Side-chain substitutions in a nanobody designed against a Mov34/MPN/PAD-1 family protein

The target was a Mov34/MPN/PAD-1 family protein from Actinomycetes, possibly a single domain of it: MTAPRRPQLSLTQQAHNALRAYARASRRCEYGGVLVGYRTQNGLHIEDALLVPDHTAARTHYLRRGRDATTVLAEYLDLQSDPVIGYVGEWHTHPAPAPPSAIDHAAMRLMSSKNKRPVALVVAALELNHRDIQLYAMLSTPGSLPRRLLGRYNDVLIDVASL

The starting nanobody, numbered sequentially along its chain, was: QVQLQESGGGLVQAGGSLRLSCAASERLSGIRVVGWFRQAPGREREFLAQILWRSGITYYAESVKDRTTISRDNAKNTVYLEMNNLNADDTGIYFCAASRKYGGLDPENFQYWGQGTQVTVSS

Folding the sequences together gives this model.
Amino acid sequence: MTAPRRPQLSLTQQAHNALRAYARASRRCEYGGVLVGYRTQNGLHIEDALLVPDHTAARTHYLRRGRDATTVLAEYLDLQSDPVIGYVGEWHTHPAPAPPSAIDHAAMRLMSSKNKRPVALVVAALELNHRDIQLYAMLSTPGSLPRRLLGRYNDVLIDVASL
Amino acid sequence: QVQLQESGGGLVQAGGSLRLSCAASERLSGIRVVGWFRQAPGREREFLAQILWRSGITYYAESVKDRTTISRDNAKNTVYLEMNNLNADDTGIYFCAASRKYGGLDPENFQYWGQGTQVTVSS
Repeated sequence: MTAPRRPQLSLTQQAHNALRAYARASRRCEYGGVLVGYRTQNGLHIEDALLVPDHTAARTHYLRRGRDATTVLAEYLDLQSDPVIGYVGEWHTHPAPAPPSAIDHAAMRLMSSKNKRPVALVVAALELNHRDIQLYAMLSTPGSLPRRLLGRYNDVLIDVASL
Repeated sequence: QVQLQESGGGLVQAGGSLRLSCAASERLSGIRVVGWFRQAPGREREFLAQILWRSGITYYAESVKDRTTISRDNAKNTVYLEMNNLNADDTGIYFCAASRKYGGLDPENFQYWGQGTQVTVSS
């Protein structure tokens, strides 16, 4: 019996490229939106990162239920042939290398409690060369029925699908 | 092959407005995002605005969002940019761009580019 494995978060090249582009554009402000993909036995697979206008208001509230987020999700999923693809979390950018904040952790707990299923937060932080990004990720899981009052955070191993 | 053509550039007085058009050579049905950029001499292309082609959802650069409008006319395969209250810093070449992939904001995410139209703001 091996030790319990760390939760995994994988991204397609499309998702990584999108997050990089958003972070490069965020030198003067933060951007944010939703993540689409599917859940796996050990974590999440992220197919794409979708930009949602006015993400700043959503950082302190559950973004998925916003009108623009709903419209963006519906448009993407209508074009998607794989029915397993759906909402799996949220993302935002930082204009400099910085891990998720205390506000981000609080937002993750709220997101996890509202979704009843594991959700991810991915922070794409622009590196000092203003070209590359550092990814930070959290996976929040709802507790079991006896512990349903507590969300869980785990650091996750990020794996970018073949470049 | 999608080809994009900008029009509506030229000389504009400070405080005035620009209205640019971007016409596509064929239907934009496979396009996800259309955006506008500008490039001042010696500078990199700067994002101004973008629109999701099917839904019409717009996104604006913070520096210009209070005076800028992007819109589309699906029947004419055309995207428009209106910008008011121009100043000298708005001088440059304005480009229309399109992408078949979800993405945007950064030029790297756009695969089709127009030739650009010069806008010059005089004092």

All structures and binding effects were predicted from computer-generated interfaces, and none was measured.

The first round introduced L52F in CDR2 of the nanobody and Y102F and G103A in CDR3. L52 had grazed target V72 and E75, and G103 target Y22, while Y102 lay against target L50, E75 and Y76 and hydrogen-bonded to E75. With these substitutions, the binder was expected to bind far less tightly than the parent sequence, the best design up to that point. No reliable pose emerged. Phenylalanine lacks the tyrosine hydroxyl and is bulkier than leucine, but neither difference could be singled out.

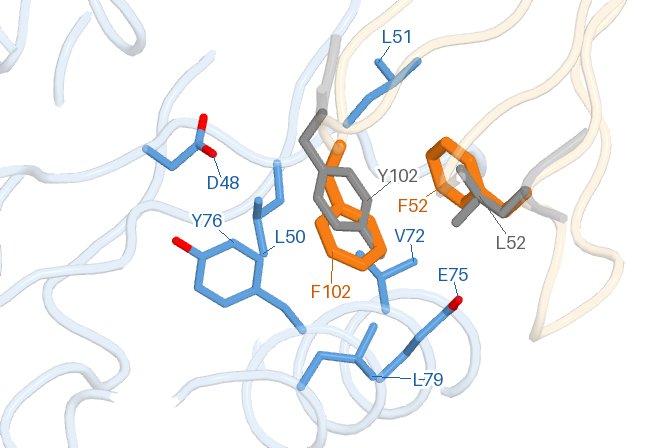
Y102F and L52F near target L50, V72, E75 and Y76, with old side chains in gray, new ones in orange and target residues in blue. Each close-up shows one of several predicted models, with close polar atoms joined by dashes; only those that persist from model to model count as bonds in the text.

The second round paired I57F with Y59R in CDR2. I57 had rested on target P53 and T71, and Y59 on target Y31, L51 and P53. The binder bearing them was predicted to fall far short of the parent sequence and could not be placed with confidence. A rigid ring and a charged group may both have been awkward on this largely nonpolar patch.

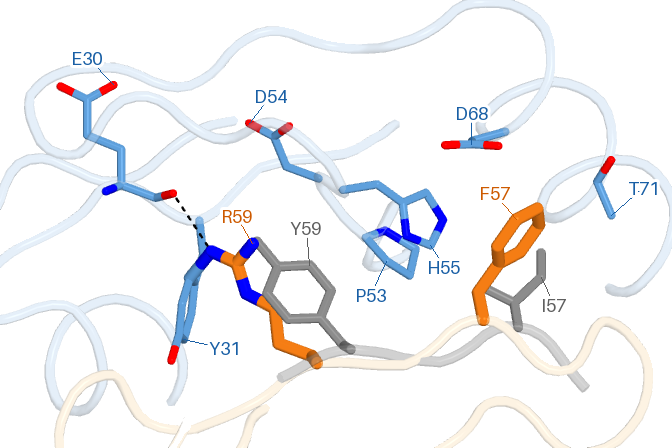
I57F and Y59R near target Y31, P53 and T71.

The third round combined R32K, in CDR1, with I57L and Y102Q. R32 had touched target L79, I57 target P53 and T71, and Y102 target L50, E75 and Y76. The combination was predicted to impair binding. K32 still reached L79, but L57 exchanged P53 for target D68. Q102 lay against target L50 and L51 and hydrogen-bonded to the L51 backbone, losing E75 and Y76. Although binder R54 gained a backbone hydrogen bond to E75, the new bonds apparently did not repay the lost packing.

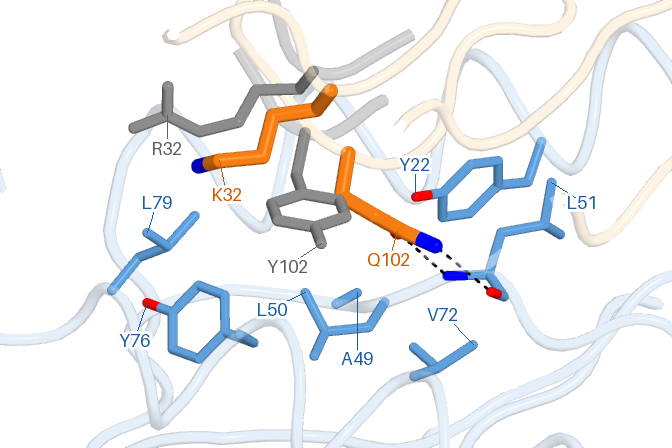
Y102Q and R32K near target L50, L51, Y76 and L79.

The fourth round made T58W and L105K. T58, in CDR2, had only brushed target P53, whereas L105, in CDR3, sat among target Y22, A25, Y31 and L51. With this pair, much weaker binding was expected, and the model settled on no pose. Burying a charge among those hydrophobic side chains would probably be costly, although the large tryptophan may also have interfered.

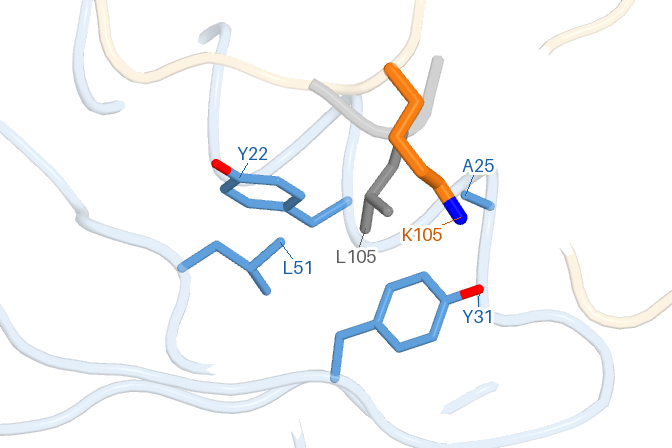
L105K among target Y22, A25, Y31 and L51.

R54K and I57R followed in the fifth round. In CDR2, R54 had lain along target E75 and L79 and formed a salt bridge with target D78, while I57 contacted P53 and T71. This variant greatly underperformed the parent sequence in the prediction, with no dependable pose. Lysine preserved the charge at 54, so the long, charged side chain at 57 was the more drastic change and a plausible cause.

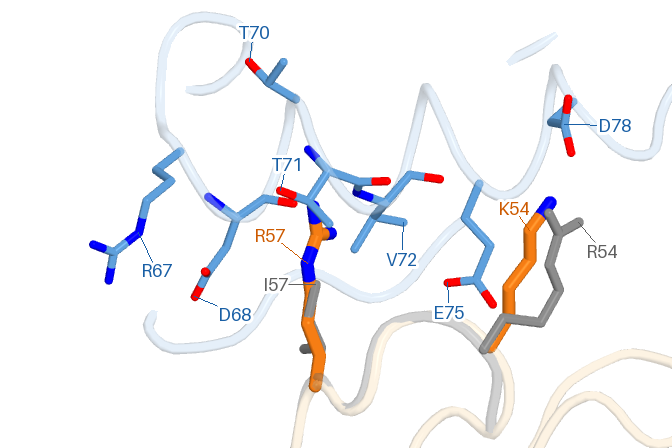
I57R and R54K laid onto the earlier design's pose, near target T71, E75 and D78.

The sixth round brought together Y59L and L105G, at two positions that had both contacted target Y31 and L51. The substitutions were predicted to weaken binding severely, and the binder's placement was uncertain. Glycine has no side chain, so it would presumably leave the hydrophobic site around 105 empty.

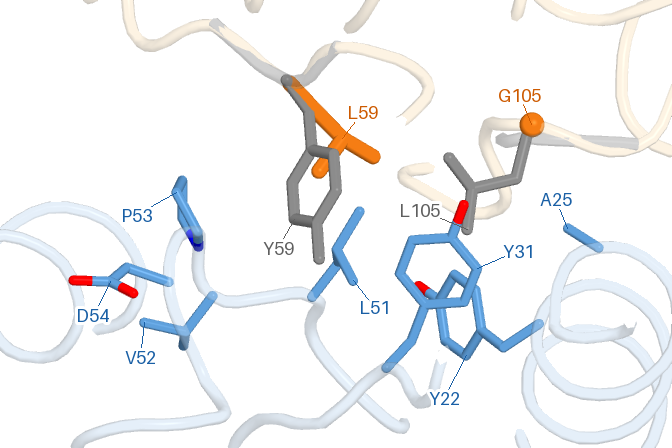
Y59L and L105G laid onto the earlier design's pose, near target Y22, Y31, L51 and P53.

The seventh round comprised R54K, L105S and D106S. R54 had paired with target D78 and L105 had filled the site beside target Y22 and Y31. D106, in CDR3, had touched target A21 and made a salt bridge with target R24. With all three, the binder was expected to bind far less tightly, and no trustworthy pose was found. Two small polar serines probably offered too little surface to this helix.

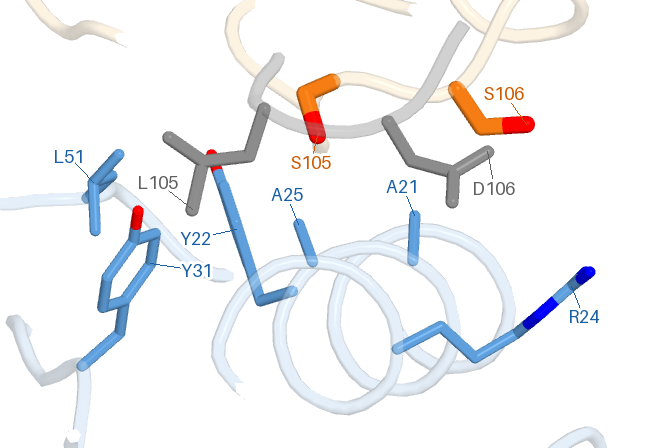
L105S and D106S near target A21, Y22, R24 and A25.

In the eighth round, Y59R and L105V again altered the two binder residues touching target Y31 and L51. The variant was predicted to perform far below the parent sequence and had no reliable pose. Valine is hydrophobic but may be too short to replace leucine, and the accompanying arginine could equally have been responsible.

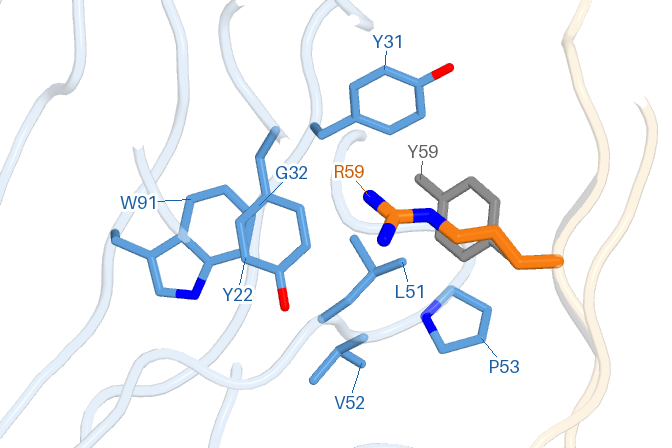
Y59R laid onto the earlier design's pose, near target Y31, L51 and P53.

The ninth round joined R54S to G103A. R54 had contacted target E75, D78 and L79, and G103 had skimmed target Y22. The pair was predicted to impair binding, though less drastically than the previous pair. The pose was uncertain, leaving no contacts to explain the decline.

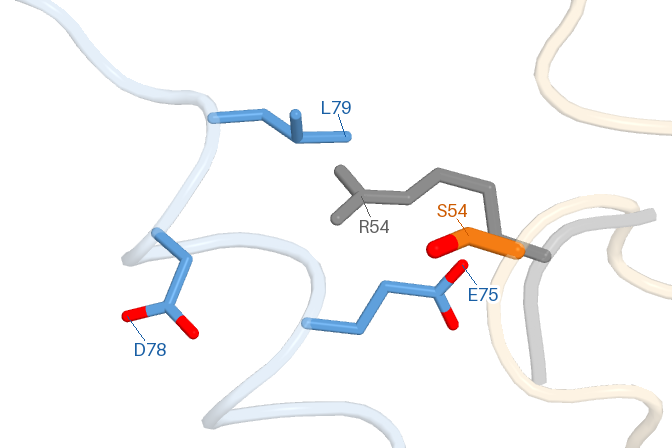
R54S near target E75, D78 and L79.

The tenth round combined I57V with G103A, replacing the isoleucine on target P53 and T71 and the glycine near target Y22. With these substitutions, tighter binding was expected, and the variant became the parent sequence. V57 kept both contacts and added target V72, while A103 lightly touched target Q14. The shorter branched side chain may have seated closer to the helix, although its contribution could not be separated from that of the alanine.

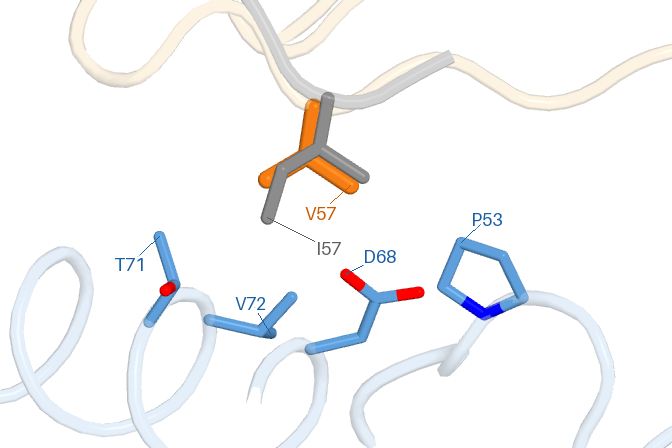
I57V near target P53, T71 and V72.

The eleventh round made R54G, D106E and, also in CDR3, N109T. In the new parent sequence, R54 lay against target E75 and L79, with a backbone hydrogen bond to E75. D106 touched target A21 and formed a salt bridge with R24, and N109 grazed target N17 and A21. The binder bearing all three was predicted to outperform the parent sequence and replaced it. G54 retained the backbone bond, and T109 only brushed A21. E106 spread across target A21, R24 and A25 without the salt bridge, and binder E108 lost its own to target R20. The longer glutamate may have helped through packing, but the contacts did not fully explain the gain. The arginine side chain at 54 appeared dispensable here.

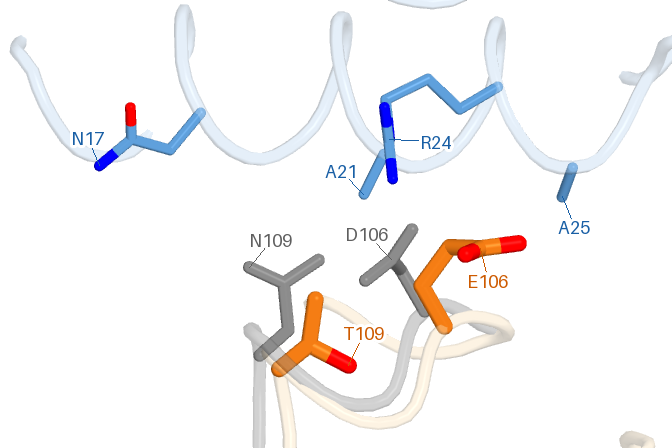
D106E and N109T near target N17, A21, R24 and A25.

The twelfth round paired L52F with Y59L. L52 by then sat against target V72 and E75, and Y59 remained on target Y31, L51 and P53. The pair was predicted to impair binding greatly, and no credible pose was obtained. The phenylalanine may have crowded the helix, or the leucine may have fitted its patch poorly.

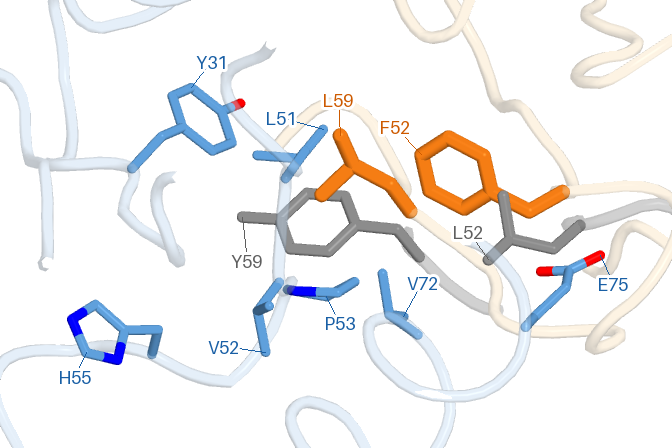
Y59L and L52F near target Y31, L51, P53, V72 and E75.

The thirteenth round introduced Y102N and G104D in CDR3. Y102 had contacted target L50, E75, Y76 and L79, with a backbone hydrogen bond to target Y22, and G104 had grazed target A21 and Y22. With these substitutions, the binder was expected to bind much less tightly. N102 hydrogen-bonded to target Q14, Y22, D48 and A49 and kept L50, but left E75, Y76 and L79. D104 pressed against target A18, A21 and Y22. Elsewhere in the binder, Y59 gained a hydrogen bond to target Y31 and E106 a salt bridge to R24, while K101 lost target Q14 and E106 lost A25. The added polar bonds probably could not offset removing the ring and placing a charge against nonpolar residues.

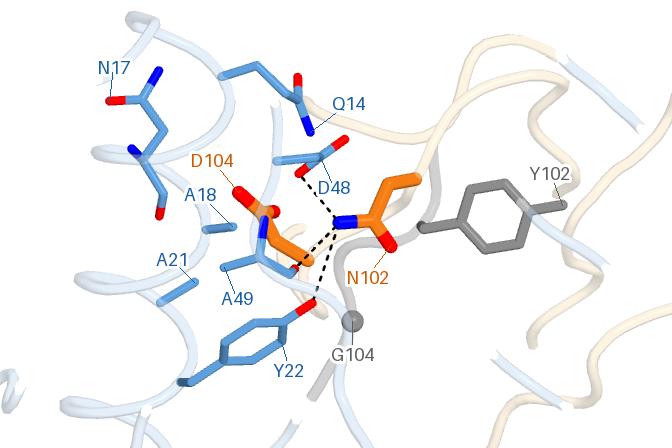
Y102N and G104D near target Q14, A18, A21, Y22 and D48.

The fourteenth round combined R32K with Y59V. R32 had touched target L79, and Y59 target Y31, L51 and P53. The variant outperformed the parent sequence in the prediction and was carried forward. K32 stayed on L79, and V59 kept L51 and P53 but gave up Y31. An aromatic ring thus seemed unnecessary at 59, where a compact side chain may fit more easily. The contacts did not show which substitution produced the gain.

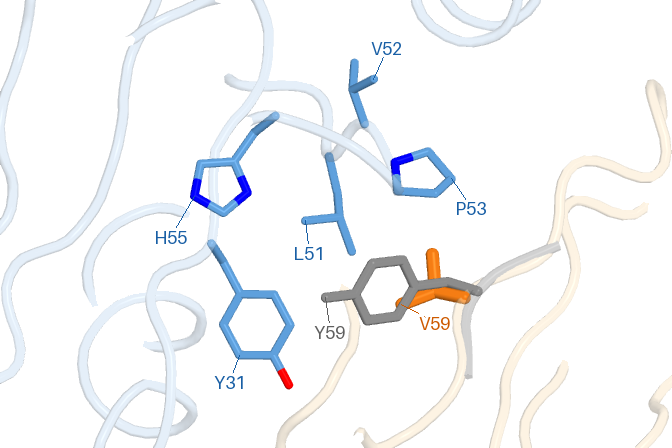
Y59V near target Y31, L51 and P53.

The fifteenth round made V57Y, V59I and A103L. V57 had rested on target P53, T71 and V72, V59 on target L51 and P53, and A103 on target A18. Together they were predicted to weaken binding sharply, and the pose was unresolved. All three enlarged a side chain already in contact with the target, which suggested crowding.

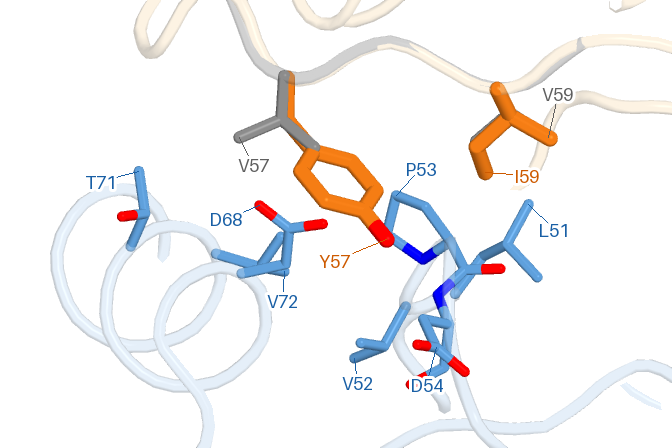
V57Y and V59I laid onto the earlier design's pose, near target L51, P53, T71 and V72.

The best design overall came from the fourteenth round and carried R32K, R54G, I57V, Y59V, G103A, D106E and N109T. It was predicted to bind far better than the starting nanobody, through a confidently modelled interface.

Its sequence was: QVQLQESGGGLVQAGGSLRLSCAASERLSGIKVVGWFRQAPGREREFLAQILWGSGVTVYAESVKDRTTISRDNAKNTVYLEMNNLNADDTGIYFCAASRKYAGLEPETFQYWGQGTQVTVSS

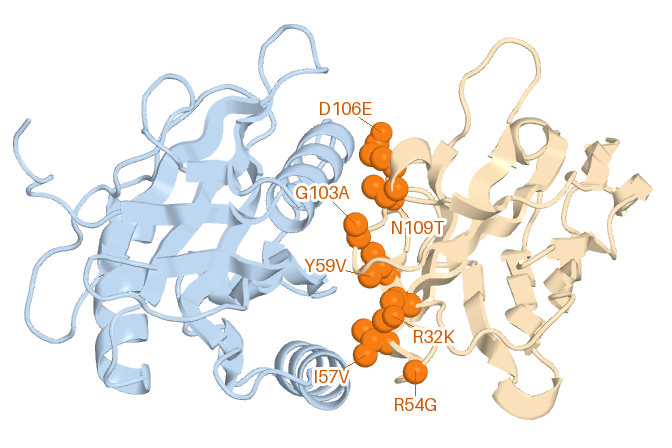
The final complex, with the target in pale blue, the binder in pale orange and side chains that differ from the start as orange spheres.

Because substitutions were always made in groups, the preferences at single positions remained inferences. In CDR3 of the binder, the predictions favored tyrosine at 102, spanning target L50, E75, Y76 and L79 and hydrogen-bonding to E75, and leucine at 105, among target Y22, A25, Y31 and L51. Every variant that replaced either fared worse. They also favored small residues at 103 and 104, near target A18 and A21, and glutamates at 106 and 108, the first lying along the helix and the second pairing with target R24.

In CDR2, the predictions favored valines at 57 and 59 on either side of target P53, leucine at 52 against target V72 and E75, and glycine at 54. Binder S55 hydrogen-bonded to E75, while binder K32 and K101 rested on target L79 and Q14. The predictions argued against enlarging the residues at 52, 57 or 103, placing charges at 57, 59, 104 or 105, and trading hydrophobic packing for additional hydrogen bonds.